The binder covers a patch of Acinetobacter shikimate kinase where two helices lie beside strand residues, loops and the C-terminal tail, presenting aromatic, aliphatic and charged side chains. The binder is a nanobody, numbered sequentially along its chain rather than by an antibody scheme. Every structure and effect described here is computed, and none comes from experiment.

Target sequence: MLIHFIGPGGAGKTSLAKQFAIDFGAIYYDLDEHFMLKIGDISQFIAKYSYKEYAIKNIELYRSLITTINPDLINIIVCSSGFMTYPNELMDSYHEIKAQIEESSLTFLLLPSFELEICVKEIVRRQLQREYLNCSSWSEEKKIRNRFPLYINLKCQRFLTNEEPSKIAFELSKKIFIDKNTFQTI

Starting nanobody: QVQLQESGGGLVQAGDSLRLSCAASGRTSRLVSMGWFRQAPGKEREFVAGIILKVGFTHYADFVKGRFTISRDNVKNTVYLQMNSLKPEDTAVYYCAASRRLPRRFRADLFDYWGQGTQVTVSS

Predicted structure:
């Protein structure tokens, strides 16, 4: 089983994946961590080469990663915040990869709110808890505002991350296990 | 380390009911799923029923057809198999199994811990 969590930074993708590991024994793969392990620091890579070169490499690493998963287990890919927002012409294969992820019933867009202004405010609030007095909060806000239309236009299921991870994990588990007719409620 | 102890097996007649119990002890906090398997003489061990301990979601082999029900008591770290309308073909050793992971398929090789088994014999 292969599950994708997509959405902006601060949406709760990693927290939810960790909760799924605790509750259901899922294995999660963080695409940013995978990049840093195989290649190096993302910010330094982007500064040295470009965002375009980063995106191309990130797609290649994604393709390699998904060939190594055990299909008998529950696997979760925590996608990079920009992964589903790259230009379609970026690589010949990206359009097909994006379409396959987008059309999967096991792909979930995670947002703290489906309303732009509430979503932006909450994401920025969560990110500021990690950093003091930085102008990066304004650049993060601009990034979220630019990407939000791209996220909302994706044809995948949406899930709110406005509650505690254990409650969100339970609600999501119903979509994955009960709706897929794999398990039954008592 | 986790230890599993089955109980409740025995000799019954066709149409009768039995309730199997499996008590888990040791480091049970990391257990995610438990289930029942069975093995008749000369046959491979086969999946019967499974449960996700945290949420109580259940899964059954096709041959169960609503005759068996798995349940849990998380306070006692115990799972149960209620077996109704027993048939001679249900005669087997029943094994409790537990895993720290939820496999997509309930294959025996994906379970970490096993009980010693309890005999169920159904006479015609």
């Amino acid at each position: 089983m292969l599950i994708h969590f997509i959405g902006p930074g601060g949406a709760g993708k990693t927290s939810l994946a960790k909760q799924f590991a605790i509750d259901f024994g899922a294995i999660y793969y963080d695409l940013d961590e995978h990049f840093m392990l195989k290649i190096g620091d993302i910010s330094q890579f982007i500064a040295k080469y470009s965002y375009k070169e980063y995106a191309i490499k990130n797609i290649e690493l994604y393709r390699s990663l998904i060939t190594t998963i055990n299909p008998d287990l529950i696997n979760i890919i925590v996608c990079s915040s920009g992964f589903m927002t790259y230009p379609n012409e970026l690589m010949d294969s990206y359009h097909e990869i994006k379409a396959q992820i987008e059309e999967s019933s096991l792909t979930f867009l995670l947002l703290p709110s489906f309303e732009l202004e509430i979503c932006v405010k909450e994401i920025v609030r969560r990110q500021l808890q990690r950093e003091y007095l930085n102008c990066s909060s304004w650049s993060e806000e601009k990034k979220i505002r630019n990407r939000f239309p791209l996220y909302i236009n994706l044809k995948c299921q949406r899930f709110l991350t406005n509650e505690e991870p254990s409650k969100i994990a339970f609600e999501l588990s119903k979509k994955i296990f009960i709706d897929k007719n794999t398990f039954q409620t008592i | 380390q986790v230890q599993l102890q089955e109980s409740g097996g025995g000799l019954v007649q066709a149409g009768d009911s039995l309730r199997l119990s499996c008590a888990a002890s040791g480091r049970t906090s990391r257990l995610v799923s438990m289930g029942w398997f069975r093995q008749a003489p000369g046959k491979e061990r086969e999946f019967v029923a499974g449960i996700i301990l945290k949420v109580g979601f259940t899964h059954y082999a096709d041959f169960v057809k609503g005759r068996f029900t798995i349940s849990r008591d998380n306070v006692k770290n115990t799972v149960y198999l209620q077996m109704n309308s027993l048939k001679p073909e249900d005669t087997a050793v029943y094994y409790c199994a537990a895993s720290r992971r939820l496999p997509r398929r309930f294959r025996a090789d994906l379970f970490d811990y096993w009980g010693q088994g309890t005999q169920v014999t159904v006479s015609s």

Each variant is built on the running best and compared with it. Substitutions are always in the binder, and the residues they contact belong to the target.

What happens when V55I and R104V enter the starting design? V55, in CDR2, rests on target F24 and F170, while R104, in CDR3, touches M1 and D72 and hydrogen-bonds to the backbones of P71 and D72. Computed binding goes up, and both substitutions are kept. I55 adds F177 to its partners, and V104 loses the P71 bond but gains L73. The extra carbon at 55 may fill the aromatic patch better, although the whole pose also shifts, moving binder R105 from target D72 to I186.

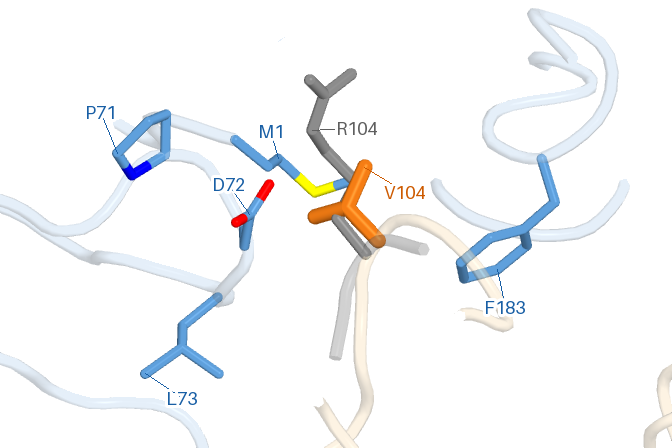
R104V is shown near target M1, P71, D72 and L73, with the old side chain gray, the new one orange and the target blue. Dashes in these pictures mark polar contacts in a single prediction; the description keeps to bonds found in a majority of the models.

How does the design respond to I55T with R105Y? I55 lies against three target phenylalanines, F24, F170 and F177, and R105 against I186. The pair is predicted to be strongly deleterious and is discarded. No reliable pose emerges, so there are no new contacts to inspect. A hydroxyl among aromatic rings is a plausible liability, but the tyrosine could also be responsible.

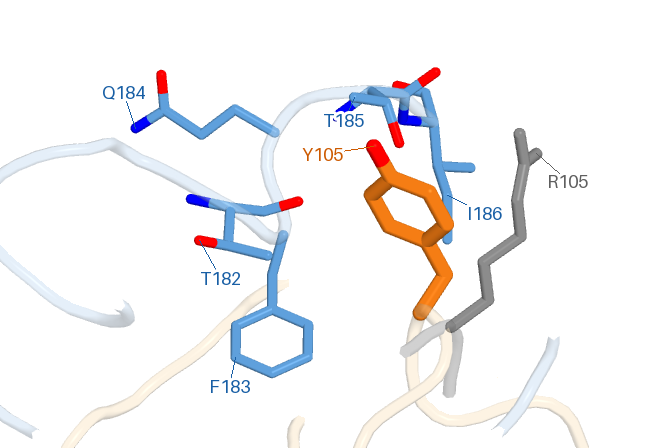
R105Y is overlaid on the earlier pose, near target F183, Q184, T185 and I186.

What about F57S and R105L? The ring of F57, in CDR2, contacts target F177, I178 and F183, and R105 still touches I186. The modelled interaction gets stronger, making this the running best. S57 keeps only I178, and L105 lies against Q184. Fewer contacts do not explain a gain, but the ring at 57 appears dispensable.

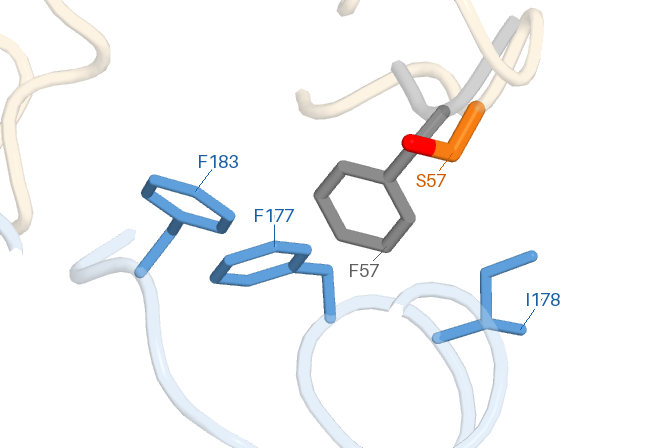
F57S is shown with target F177, I178 and F183.

What follows from L102V and V104I, both in CDR3? L102 makes a backbone hydrogen bond with target F24 and nestles against F24, F177 and F183; V104 has a similar bond with D72 and touches M1, D72 and L73. This variant is predicted to impair binding and is dropped. V102 keeps the leucine's contacts and adds I74, whereas I104 exchanges L73 for I186 and loses the backbone bond. Binder K54 also leaves target F24. The lost bond may matter, since it helps fix the loop against the target.

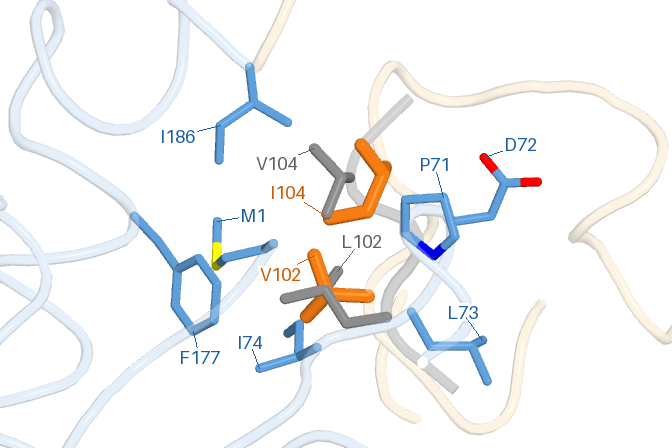
V104I and L102V are shown with target M1, D72, L73, I74, F177 and I186.

Where do I52V and R107N lead? I52, in CDR2, touches target F24, F177 and F183, and R107, in CDR3, forms a salt bridge with D72. Computed binding falls sharply, so neither is retained. V52 reaches only F24, N107 merely grazes D72, and binder K54 and L102 stop packing against F24. Thinner cover over the rings and the loss of a charge pair probably both contribute.

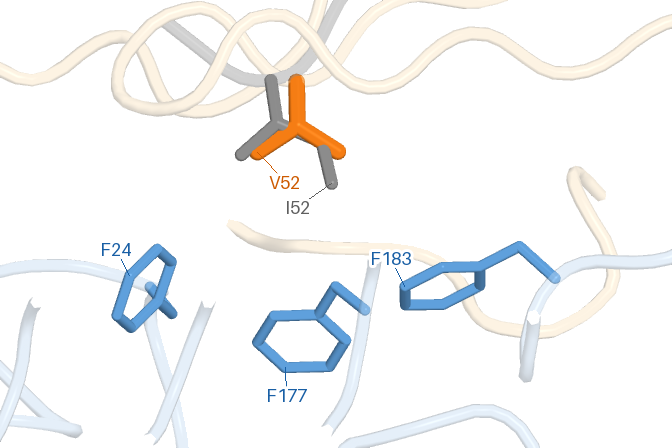
I52V is shown with target F24, F177 and F183.

Consider L102P with L105N: what is their effect? L102 binds the backbone of target F24 and sits among the phenylalanines, while L105 contacts Q184. The pair is predicted to impair binding severely, and the running best stands. The model cannot place this binder with confidence. Proline lacks an amide hydrogen and restricts the backbone, so it may disrupt the pairing with F24, though the asparagine's share is unknown.

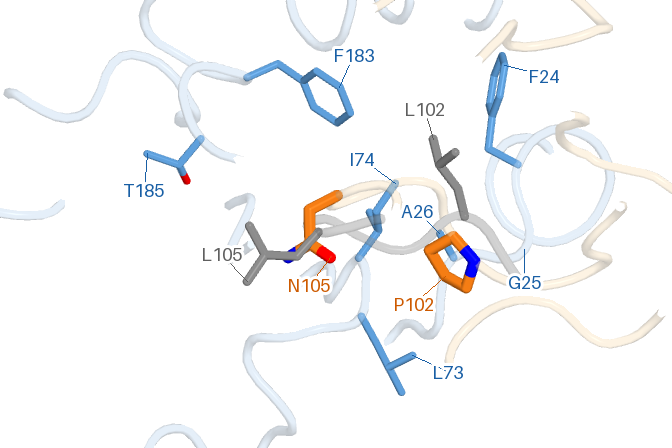
L102P and L105N are shown with target F24, G25, I74, F183 and T185.

How do V104L and R107P fare? Both old residues engage target D72, V104 through its backbone and R107 through its charge, and V104 also touches M1 and L73. The modelled interaction gets much weaker, and the variant is set aside. It has no dependable pose. Proline cannot form the salt bridge, and leucine may crowd position 104, so both holds on D72 could be at risk.

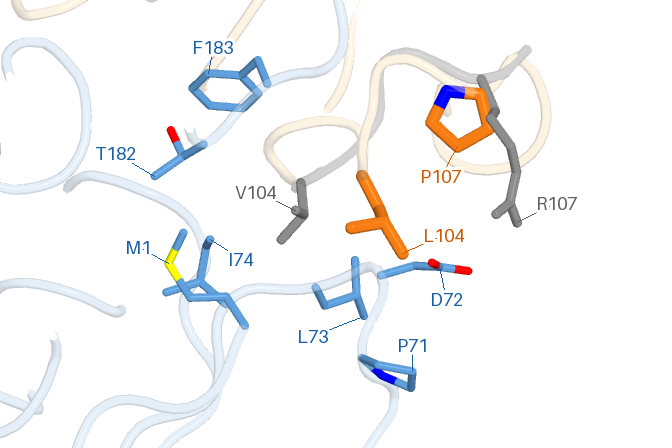
V104L and R107P are superimposed on the earlier pose, near target M1, P71, D72 and L73.

What do S57L and L105K do? S57 touches only target I178, and L105 rests on Q184. Computed binding goes down, and both are left behind. L57 reaches F177, I178 and F183, as the original phenylalanine did, while K105 hardly brushes D72. Position 57 may prefer a small residue, or losing the Q184 contact may outweigh the added packing.

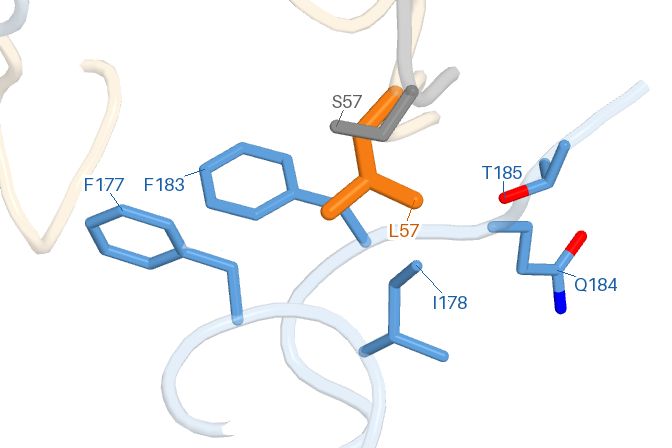
S57L is shown with target F177, I178 and F183.

What results from pairing I52L with L102V? Both old side chains contact target F24, F177 and F183. The combination is predicted to be deleterious and is not adopted. L52 holds on to F177 alone, while V102 again keeps its contacts and adds I74. Isoleucine's shape seems suited to spanning the three rings, since both valine and leucine at 52 reach just one. However, V102 also appears in two weaker variants and could share the cost.

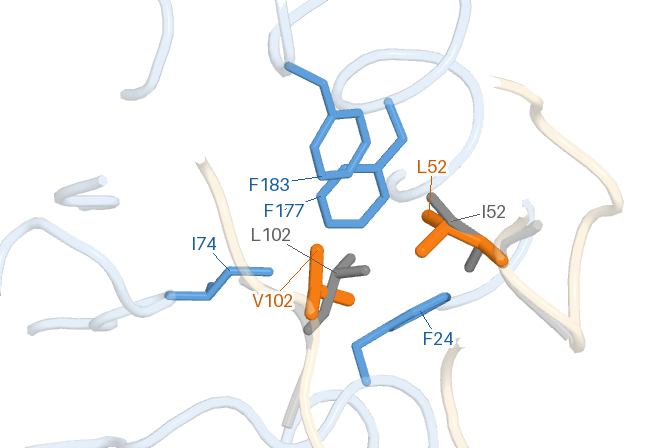
L102V and I52L are shown with target F24, I74, F177 and F183.

What is the effect of S57R and F106D? S57 sits by target I178, and F106, in CDR3, lies against F183. Computed binding drops steeply, leaving the running best unchanged. No convincing pose is found. Both substitutions bring charges to nonpolar contacts, where shedding water is likely to be costly.

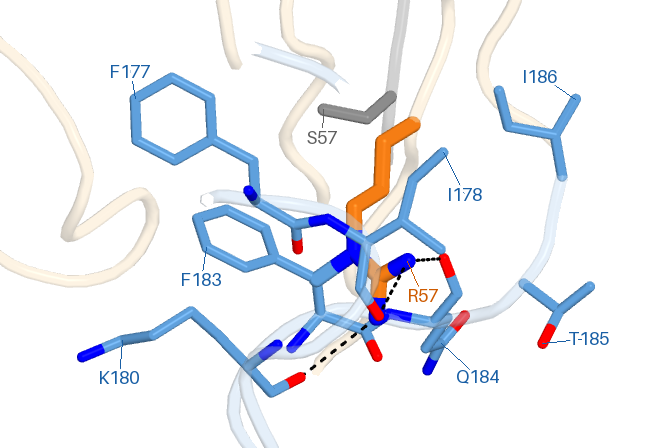
S57R is shown with target F177, I178, K180 and F183.

And V32L together with L105F? V32, in CDR1, touches target F24, and L105 touches Q184. They are predicted to be highly deleterious and are not carried forward. The binder's placement becomes uncertain. Leucine may be too large beside F24, or a ring may fit poorly at 105, where tyrosine also accompanied a large predicted loss.

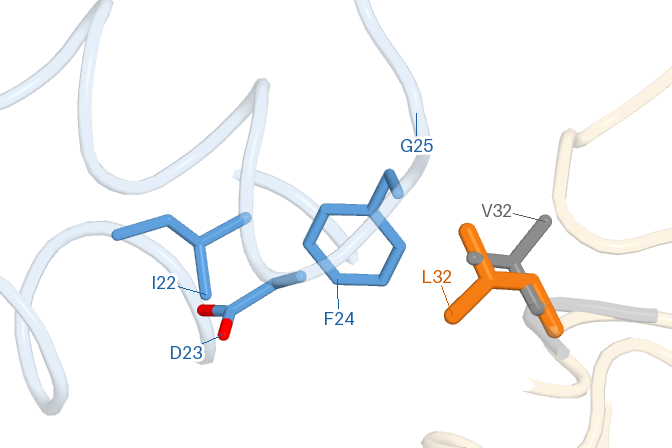
V32L is shown with target I22, D23, F24 and G25.

How does the interface take V32I and I55L? V32 and I55 both lean on target F24, and I55 also meets F170 and F177. The modelled interaction weakens greatly, so both old residues stay. Again no pose can be trusted. The substitutions add just one carbon and move one branch, which suggests that the fit around F24 depends on shape as well as hydrophobicity.

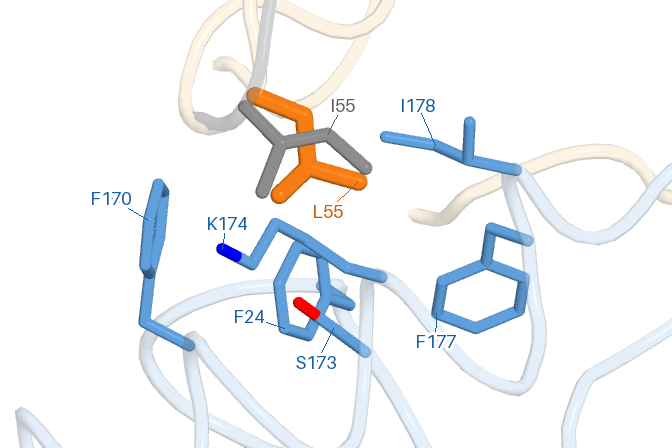
I55L is shown with target F24, F170, S173, K174 and F177.

What comes of S99A and L105R? S99, in CDR3, has no lasting contact with the target, and L105 lies on Q184. The pair is predicted to improve binding and becomes the running best. A99 still makes no stable contact, but the restored R105 hydrogen-bonds to Q184 and touches I186. Binder F47 meets target T185, binder R101 bonds to the G25 backbone, and binder S57 leaves I178. Arginine's long stem and polar tip may suit the tail, but it was earlier replaced in a favorable pair, so context or an effect of A99 on the loop may matter.

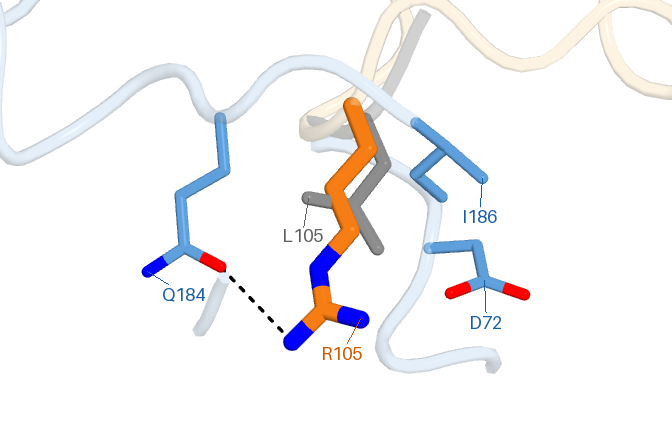
L105R is shown with target D72, Q184 and I186.

What changes with V104A and L110W? V104 contacts target M1, D72 and L73, and L110, in CDR3, touches D72. Computed binding declines, and the pair is rejected. A104 keeps the backbone bond and contact with D72 but gives up M1 and L73. W110 reaches L73 as binder R101 loses it; binder F47 leaves T185, and binder S57 regains I178. The bulky tryptophan may disturb its neighbors, though these contacts cannot separate the two effects.

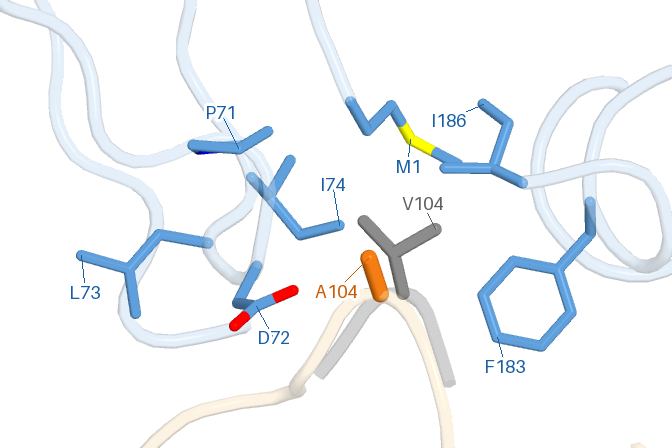
V104A is shown with target M1, P71, D72 and L73.

What if V104A comes with R101P? R101, in CDR3, hydrogen-bonds to the backbone of target G25 and touches G25, I27 and L73; V104 has the same partners as before. This combination is predicted to be beneficial, and both substitutions are kept. P101 touches only G25 and A104 only D72, with its backbone bond intact. Binder R100 now hydrogen-bonds to the backbones of A21 and I22, binder S57 regains I178, and binder L102 loses F183. Proline may hold the loop so that R100 can reach the target helix. The opposite outcomes with V104A show that its companion substitution matters.

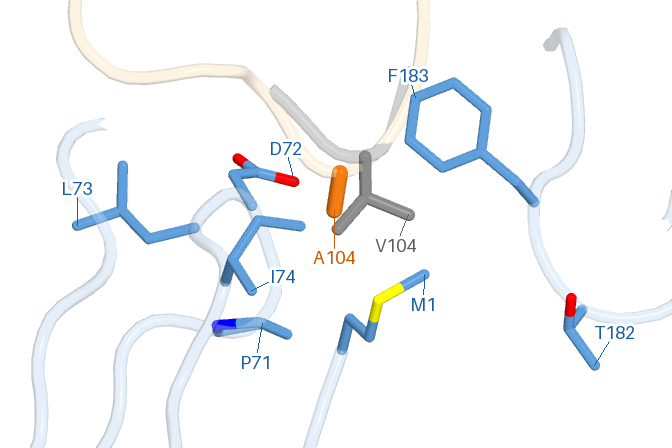
V104A is shown beside target M1, D72, L73 and I74.

That variant is the best overall, with a confidently modelled interface and far stronger predicted binding than the start. It carries V55I, F57S, S99A, R101P and R104A.

Final nanobody: QVQLQESGGGLVQAGDSLRLSCAASGRTSRLVSMGWFRQAPGKEREFVAGIILKIGSTHYADFVKGRFTISRDNVKNTVYLQMNSLKPEDTAVYYCAAARPLPARFRADLFDYWGQGTQVTVSS

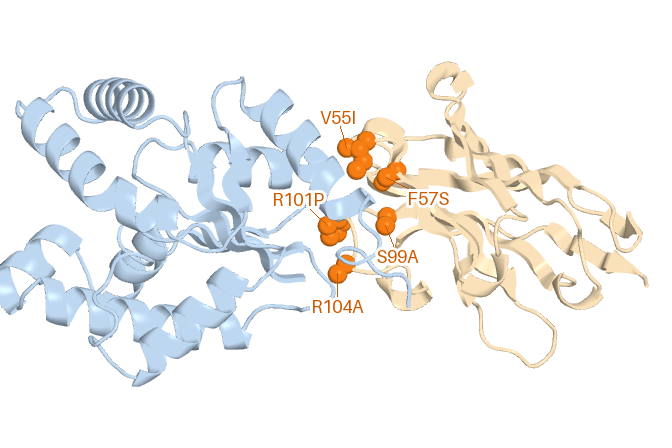
The final complex has the target in pale blue and the binder in pale orange, with side chains that differ from the start as orange spheres.

The predictions favor close-fitting hydrophobic cover for target F24, F170, F177 and F183, supplied by binder V32, I52, I55, L102 and F106. Around that core they favor backbone hydrogen bonds from binder 102 to target F24 and from 104 to D72, plus arginines at 107 for the D72 salt bridge, at 105 along the tail and at 100 for the A21 and I22 backbones. Small residues suit 57, 99 and 104, and proline suits 101.

Because substitutions come in pairs, the warnings are tentative. The predictions disfavor enlarging 32, reshaping 52, 55 or 102, and placing polar or charged groups against the phenylalanines. They also argue against rings at 105, tryptophan at 110, and proline at 102 or 107, where it would threaten a hydrogen bond or salt bridge.